# Mutating a nanobody against an SGNH hydrolase-type esterase domain protein

The target is an SGNH hydrolase-type esterase domain-containing protein from Cyprinoidei, possibly a single domain of it.

Target sequence: ITTHSAVAMEIVYPADIKGDKRKASVLLLMDSIGKNIEPQKLFPRQRVLALHCRNTERVHELFTNDDLGSPQCIIIHTGTNDLHRLNEGTAKAMHEMAEKASQTFPTSRVLISTLLPRLDVPPSVIDQINEEVRHSCSSLPNVHLVHHSSVRPWHLYDGLHLNQDGVRIFAKAIKDVALGPILLNP

Starting nanobody, numbered sequentially rather than by an antibody scheme: QVQLQESGGGLVQAGGSLRLSCAVSGSISSLLIVDWYRQAPGKQRELVASLLRYYPARYADSVKGRFTITRDNAKNTVYLQMNSLKPEDTAVYYCHAAKLIDPDEDDVADYWGQGTQVTVSS

Folding the sequences together gives this model.
């Protein structure tokens, strides 16, 4: 019946799956880095749809194949799984993903949550990719970056995934950008 | 499959030193992290020291300045040098490692040693 059930039915976001996914006001697209985020606790006054997107290609497929309506806010955290295949090309893939999101949802706020540290990759590589993404996305009118400078290597319990403190810091950075300046600048 | 074998525990007087070893069955360079945990009777397991690639090693506040984590890649072994030992350091010490299984799916597996007892007498 539904392509979204094949794509989206992960344990991360069952609370919003009961309704029509075109009705979500917040769309949360994350890989396993976001697995311990509780979407309704993060945005308690919003209709949130959370979908698992393992890499940037998965986001493109979702935007092409699914009708997601016109959410007010779209939050994307993916790209760390692109590093093995793309290396430095990861920044271009993240930019193209942000561009696709901007074009597909021109009235939405699109938040691109930048890469976190990981212990199999030199920090300079992560920093360079994130800087390139910040620069390349600056021309996209409805795209905003979420940076995670406060997430440190000791917030990674297995060298990749966030411990409890890391999840709290990560989630706060996302919420601050999603709700911050826009609420002050209507 | 990664196997971890701790050794070097034992009984030591307060103020003394011990060096724990964690022998790794595979290449230590393929692991995301190798660290030491400890568990005292009736307490929860706690992180003691982490060997962090690309970053300085990290230590629990209670052991900073007294413990040092190092590795020997040729021997596939991680060490915990424990100096100025205190009775509160008494615990079973566990080696832990994490290995990236599928980099395209961020799939990581954790491995634990069987533990080695450290007892610090006053």
């Amino acid at each position: 019946i539904t392509t979204h059930s094949a794509v989206a039915m992960e344990i991360v976001y069952p609370a919003d799956i009961k309704g029509d996914k075109r009705k979500a006001s917040v769309l949360l697209l994350m890989d396993s880095i976001g697995k311990n985020i509780e979407p309704q606790k993060l945005f308690p006054r919003q209709r949130v749809l959370a979908l698992h997107c393992r890499n940037t290609e998965r986001v493109h497929e979702l935007f092409t194949n699914d009708d997601l309506g016109s959410p007010q806010c779209i939050i994307i955290h993916t790209g760390t799984n692109d590093l093995h295949r793309l290396n430095e090309g990861t920044a271009k893939a993240m930019h193209e993903m942000a561009e696709k999101a901007s074009q597909t949802f021109p009235t939405s706020r699109v938040l691109i949550s930048t890469l976190l540290p990981r212990l199999d990759v030199p920090p300079s590589v992560i920093d360079q990719i994130n800087e390139e993404v910040r620069h390349s996305c600056s021309s996209l009118p409805n795209v905003h970056l979420v940076h995670h400078s406060s997430v440190r290597p000791w917030h990674l319990y297995d060298g990749l995934h966030l411990n409890q403190d890391g999840v709290r810091i990560f989630a706060k950075a996302i919420k601050d950008v999603a709700l911050g300046p826009i609420l002050l600048n209507p | 499959q990664v196997q971890l074998q701790e050794s070097g525990g034992g009984l030591v007087q307060a103020g003394g030193s011990l060096r724990l070893s964690c022998a790794v069955s595979g290449s230590i360079s393929s692991l995301l992290i190798v660290d030491w945990y400890r568990q005292a009777p009736g307490k929860q397991r706690e992180l003691v020291a982490s060997l962090l690639r690309y970053y300085p090693a990290r230590y629990a506040d209670s052991v900073k300045g007294r413990f040092t984590i190092t590795r020997d890649n040729a021997k596939n072994t991680v060490y915990l040098q424990m100096n100025s030992l205190k009775p509160e350091d008494t615990a079973v010490y566990y080696c832990h490692a994490a290995k990236l299984i599928d980099p395209d799916e961020d799939d990581v597996a954790d491995y634990w040693g069987q533990g080695t007892q450290v007892t610090v007498s006053s």

All structures and binding effects here are model predictions, so experiments might show something different.

## Y54R

What happens when arginine replaces the tyrosine at CDR2 position 54?

Result: The variant is predicted to bind far worse, so tyrosine stays. Its ring lies against target V121, P122 and P123. Arginine keeps only P122 of these and hydrogen bonds to the target's L119 backbone, while binder Y55 loses P123. This nonpolar, proline-rich patch probably suits a flat ring better than a flexible, charged chain.

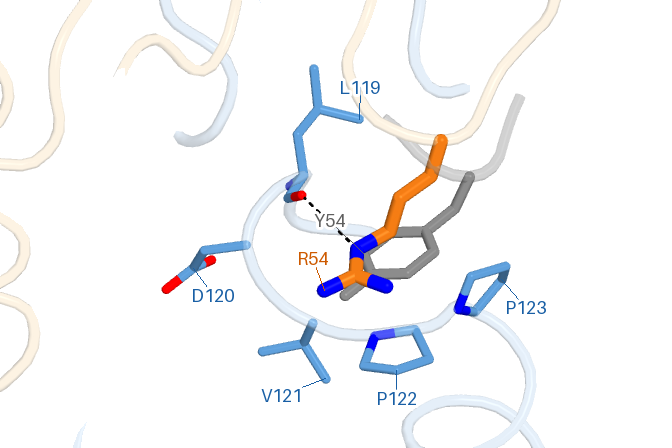
Y54R beside target L119 and V121 to P123, with the old side chain gray, the new one orange and target residues blue. Only one of the repeated predictions is pictured each time, with dashes for its possible hydrogen bonds; a bond that most other predictions lack is treated as absent in the text.

## V108L

How does a slightly longer hydrophobic side chain fare at position 108 in CDR3?

Result: Leucine is predicted to bind far worse and is not kept. Valine touches target D158, L160 and H161, whereas leucine reaches only D158, and binder D106 loses its backbone hydrogen bond to H161. The extra length may push this stretch of the loop out of place.

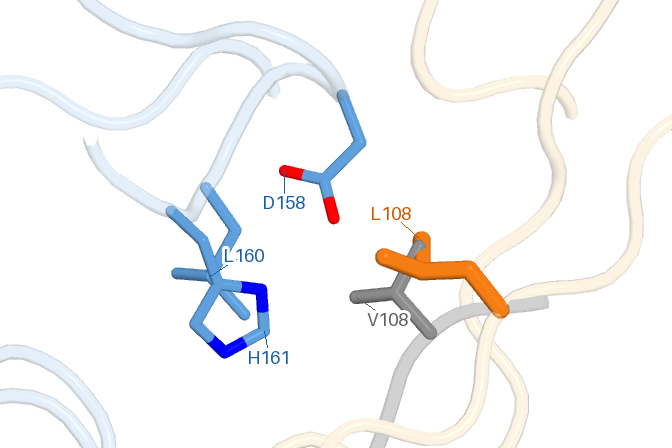
V108L with target D158, L160 and H161.

## E105D

Does it matter if the acidic side chain at CDR3 position 105 is one carbon shorter?

Result: Predicted binding is about the same, and the parent sequence keeps glutamate. Its salt bridge with target R54 gives way to simple contact with that arginine and a hydrogen bond to target H52. The gain may offset the loss.

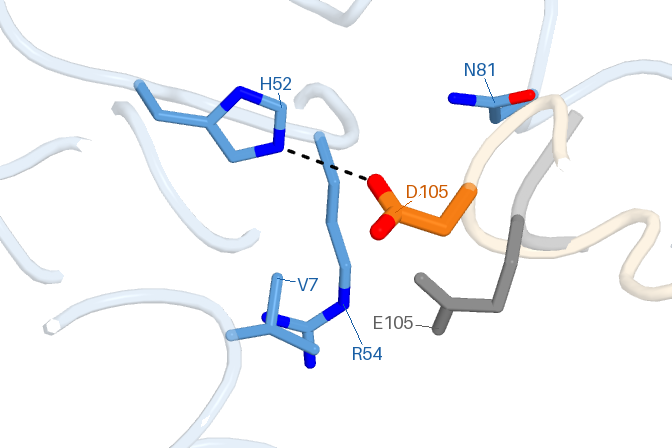
E105D near target H52, R54 and N81.

## D104S

What if the neighboring CDR3 aspartate becomes a neutral serine?

Result: This variant is predicted to bind about as well as the parent sequence, which stays unchanged. Both side chains only graze target R54, N81 and H84, suggesting that the charge contributes little here.

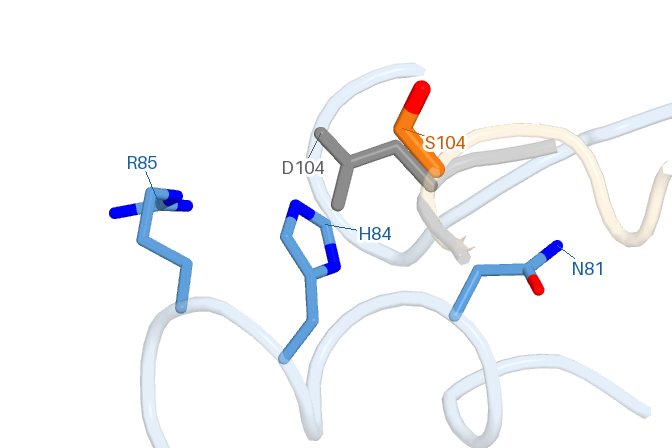
D104S alongside target N81, H84 and R85.

## D106Y

What does exchanging aspartate for a large aromatic residue do at CDR3 position 106?

Result: The nanobody is predicted to bind worse, so the mutation is dropped. Aspartate sits near the like charge of target D31 but hydrogen bonds to target S32 and N81. Tyrosine gives up those bonds and spreads across target S32, I33, T80, N81, L160 and H161. Its bulk and the lost bonds may outweigh any relief from repulsion.

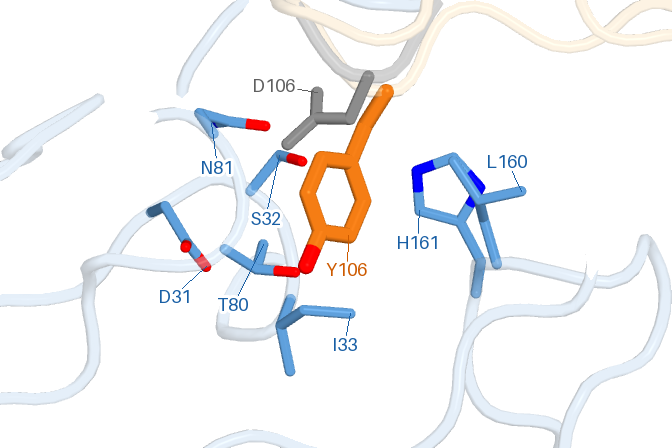
D106Y among target D31, S32, N81, L160 and H161.

## L32W

In CDR1, how does tryptophan compare with leucine at position 32?

Result: With tryptophan, the design is predicted to bind far worse, and leucine remains. Leucine rests against target D120, D158 and G159. Tryptophan touches D120, G159 and L160 and hydrogen bonds to the D158 backbone. These contacts do not explain the drop, though the large ring may be hard to accommodate.

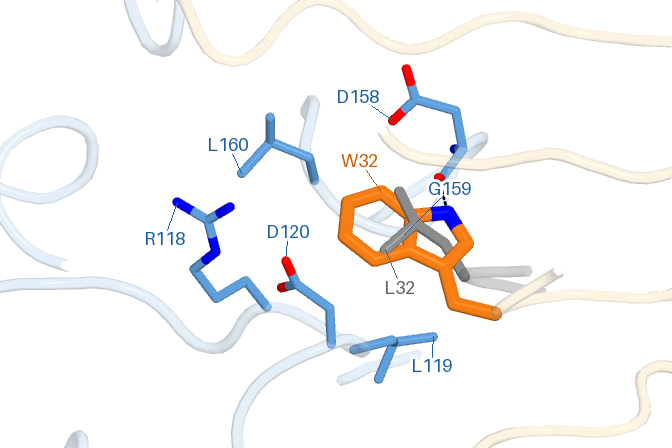
L32W with target D120 and D158 to L160.

## L52V

What follows from shortening the CDR2 leucine at position 52 to valine?

Result: The variant is predicted to bind worse and is set aside. Leucine only brushes target L119 and P153, while valine makes firmer contact with L119, so the contacts offer no clear cause. Valine branches closer to the backbone and might support the loop differently.

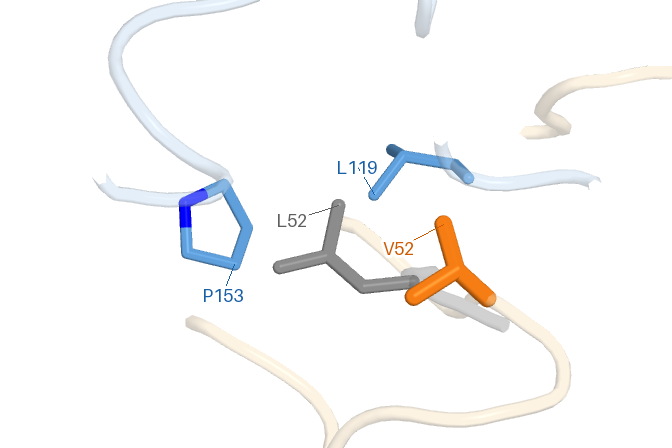
L52V near target L119 and P153.

## D110Q

How does the design respond when aspartate 110, late in CDR3, becomes glutamine?

Result: It is predicted to bind better, and D110Q enters the parent sequence. Aspartate hardly reaches target D158, whereas glutamine settles against both Y157 and D158. Binder D104 also gains a hydrogen bond to target H84, and binder E105 adds packing against target R54. A longer, neutral side chain can plausibly approach the acidic D158 without being repelled.

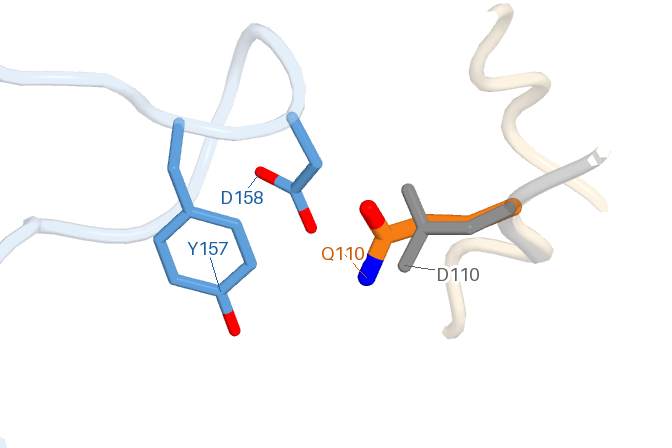
D110Q beside target Y157 and D158.

## Y54V

Back in CDR2, what happens if tyrosine 54 becomes a small hydrophobic valine?

Result: This variant is predicted to bind far worse, so tyrosine is retained. In the parent sequence it spans target D120 through P123. Valine covers L119 through P122 instead, with a backbone hydrogen bond to L119, and binder D104 loses its bond to target H84. Both valine and arginine miss P123, which suggests that the ring's reach matters.

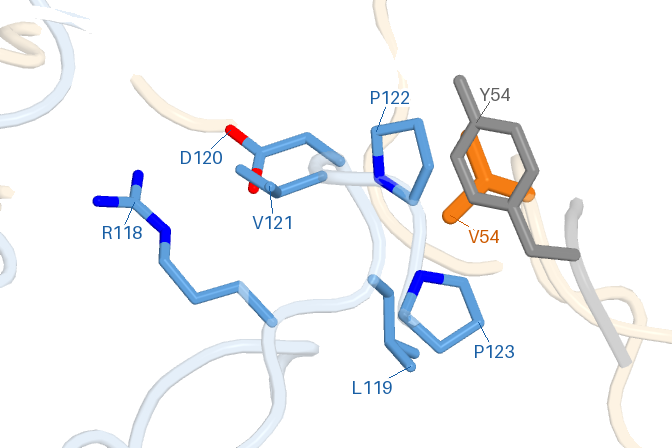
Y54V along target R118 to P123.

## D106G

What if CDR3 position 106 has no side chain at all?

Result: The glycine variant is predicted to bind better and becomes the parent sequence, now D106G/D110Q. Aspartate's side-chain hydrogen bonds to target S32 and N81 disappear, but so does its charge beside target D31. Glycine bonds through its backbone to target N81 and H161, and binder L32 gains contact with target D158. Removing the charge without adding bulk probably lets the loop sit more comfortably.

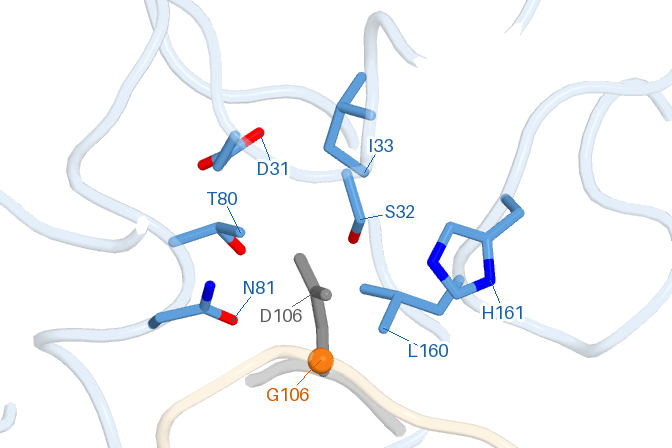
D106G with target D31, S32, N81 and H161.

## R53F

Does phenylalanine in place of the CDR2 arginine at position 53 make a difference?

Result: Predicted binding is essentially unchanged, and arginine stays. It only skims target L119 and D120, and phenylalanine finds no consistent contact with the target. This position seems peripheral, despite lying next to binder Y54.

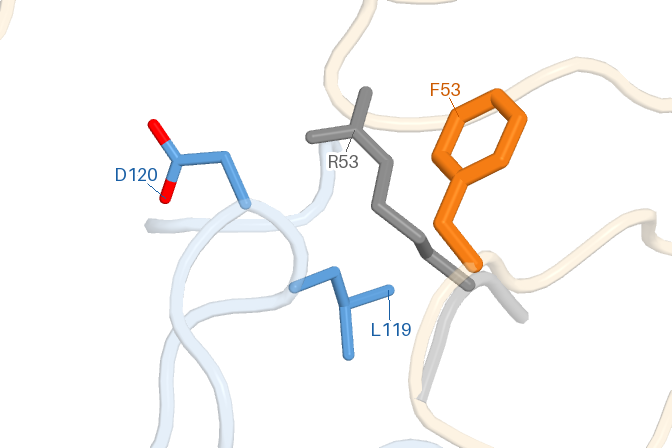
R53F near target L119 and D120.

## D104Q

How does glutamine fare in place of aspartate at CDR3 position 104?

Result: The two are predicted to bind about equally, so the parent sequence stands. Aspartate touches and hydrogen bonds to target H84. Glutamine still touches H84 but bonds through its backbone to target N81 instead. As with serine, losing the charge appears to cost little.

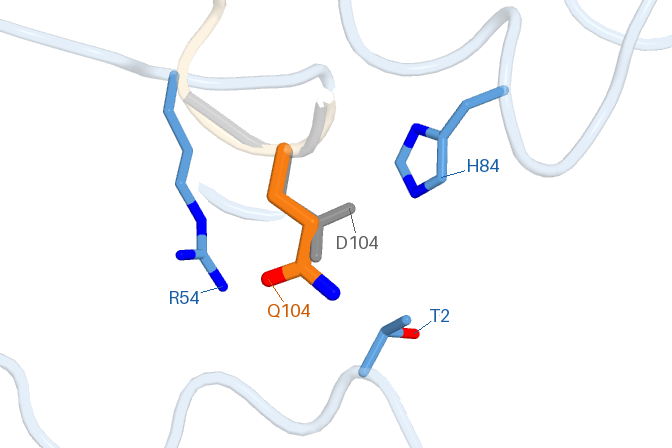
D104Q with target T2, R54 and H84.

## V108T

What does swapping a methyl group for a hydroxyl do at CDR3 position 108?

Result: The threonine variant is predicted to bind better, making the parent sequence D106G/V108T/D110Q. Threonine keeps valine's contacts with target D158 and L160 and adds a hydrogen bond to D158. It loses target H161, and binder Q110 no longer lies against D158. The likely benefit is a polar partner for that acid within nearly the same shape as valine.

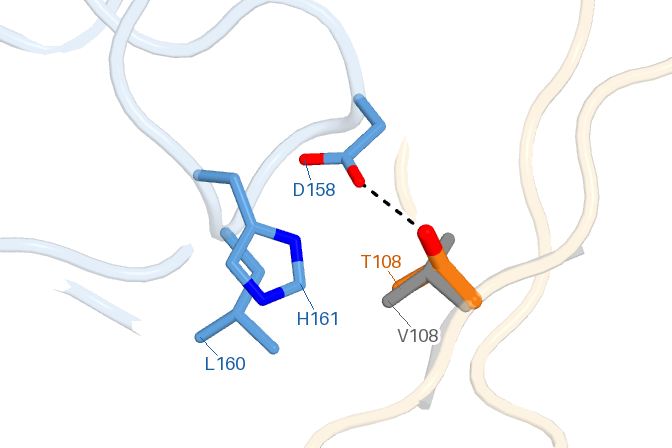
V108T beside target D158, L160 and H161.

## L100I

Does moving a side-chain branch matter, with isoleucine replacing leucine at CDR3 position 100?

Result: The variant is predicted to bind far worse and is not carried forward. Leucine lightly touches target R118, D120 and L160, while isoleucine presses against D120. Contacts also shift elsewhere: binder L32 trades target D158 for L119, and binder D104 and E105 lose hydrogen bonds to target H84 and S32, respectively. Such scattered changes suggest that leucine helps position the loops.

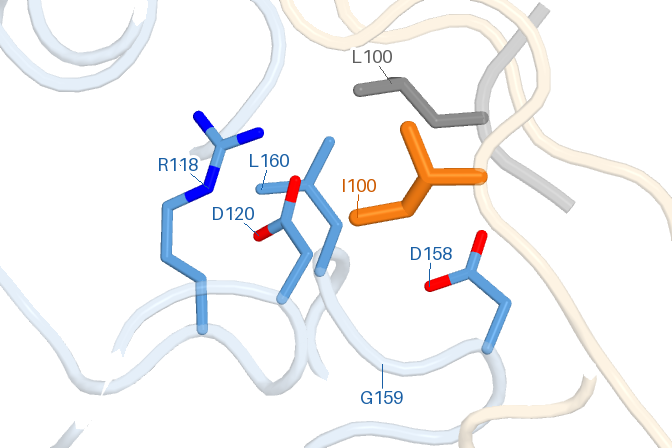
L100I among target R118, D120 and L160.

## T108I

What happens when the CDR3 threonine at position 108 becomes isoleucine?

Result: The design is predicted to bind worse, so threonine stays. Isoleucine still meets target D158 and L160, but its side chain cannot hydrogen bond to D158. Together with the valine and leucine results, this points to a preference for a compact residue with a hydroxyl.

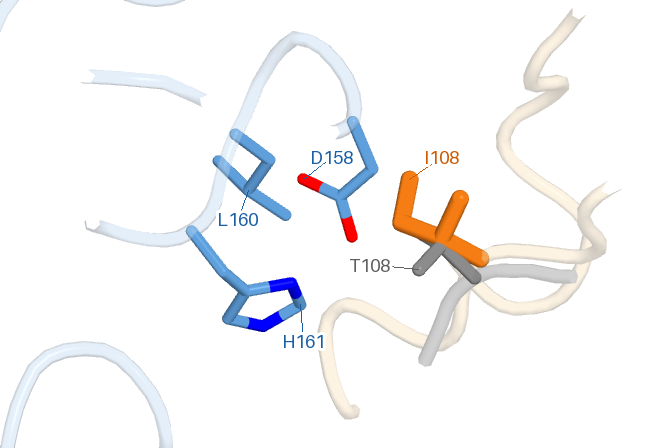
T108I with target D158, L160 and H161.

## G106H

How does histidine compare with glycine at position 106 of CDR3?

Result: With histidine, the nanobody is predicted to bind far worse, and glycine is kept. In place of glycine's backbone bonds, histidine hydrogen bonds to target S32 and N81 and contacts target D31, I33, T80, L160 and H161. Meanwhile, binder E105 loses its hydrogen bonds to target S32 and H52 and its packing against target R54. As with tyrosine, a ring seems too bulky, here apparently displacing its neighbor.

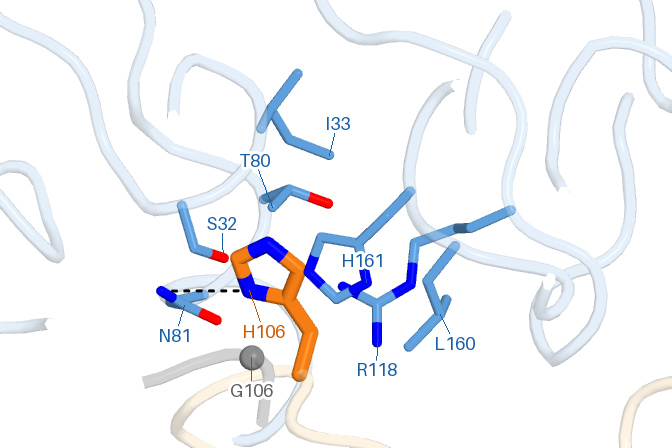
G106H among target S32, I33, T80, N81, L160 and H161.

## L100Y

What does tyrosine do in place of the CDR3 leucine at position 100?

Result: It is predicted to bind worse, leaving leucine in the parent sequence. Tyrosine turns leucine's glancing contacts into hydrogen bonds with target R118 and D120 and packing against target L160. However, binder L32 loses target D158, and binder T108 loses L160. The new bonds may not repay the disturbance around them.

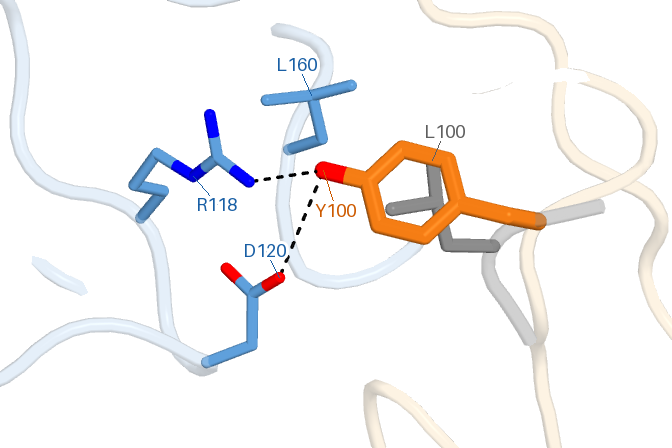
L100Y beside target R118, D120 and L160.

## E105M

What if glutamate 105 in CDR3 becomes methionine, similar in length but uncharged?

Result: The variant is predicted to bind worse, and glutamate remains. Methionine still lies against target R54 but loses the salt bridge to it, the hydrogen bond to target H52 and the backbone bond to target S32. Since aspartate is tolerated in the starting design, the acidic group probably matters more than length.

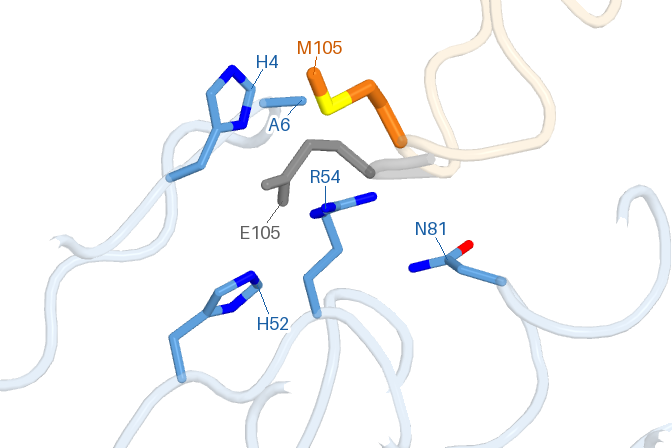
E105M near target H52, R54 and N81.

## The final design and what the target wants

The best design carries D106G/V108T/D110Q. It is predicted to bind far better than the starting nanobody, and its interface is modelled with confidence.

Final sequence: QVQLQESGGGLVQAGGSLRLSCAVSGSISSLLIVDWYRQAPGKQRELVASLLRYYPARYADSVKGRFTITRDNAKNTVYLQMNSLKPEDTAVYYCHAAKLIDPDEGDTAQYWGQGTQVTVSS

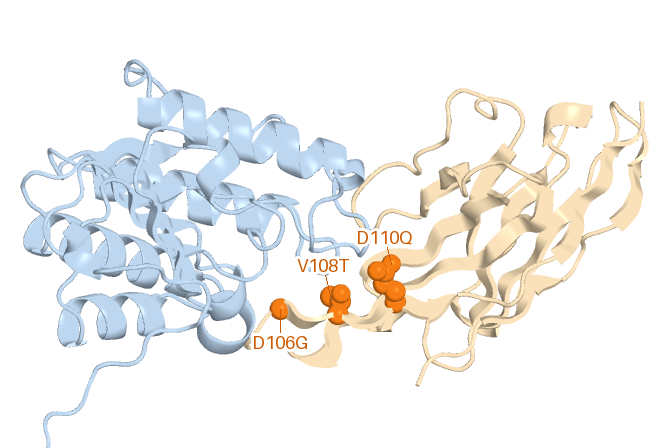
The whole final complex, with the target pale blue, the binder pale orange and the side chains changed by D106G/V108T/D110Q as orange spheres.

In CDR3, the predictions favor an acid at position 105, facing target H52 and R54, and glycine at 106, whose backbone bonds to target N81 and H161. They also favor threonine at 108 to hydrogen bond with target D158, and neutral glutamine at 110 against target Y157. Negative charge thus appears useful beside target R54, but is better avoided near target D31 and D158.

In CDR2, the predictions favor tyrosine at 54 across target V121 to P123. Leucine is preferred to the alternatives tried at binder positions 32, 52 and 100, while 53 and 104 tolerate the mutations tested. Binder I33, Y55, R58, A98 and P103 also touch the target, but no variant tests their importance.

The predictions argue against adding bulk at binder positions 32, 100, 106 and 108, and against moving leucine's branch toward the backbone at 52 or 100. A side chain can gain contacts of its own and still lower predicted binding, so each mutation is best judged together with what happens to its neighbors.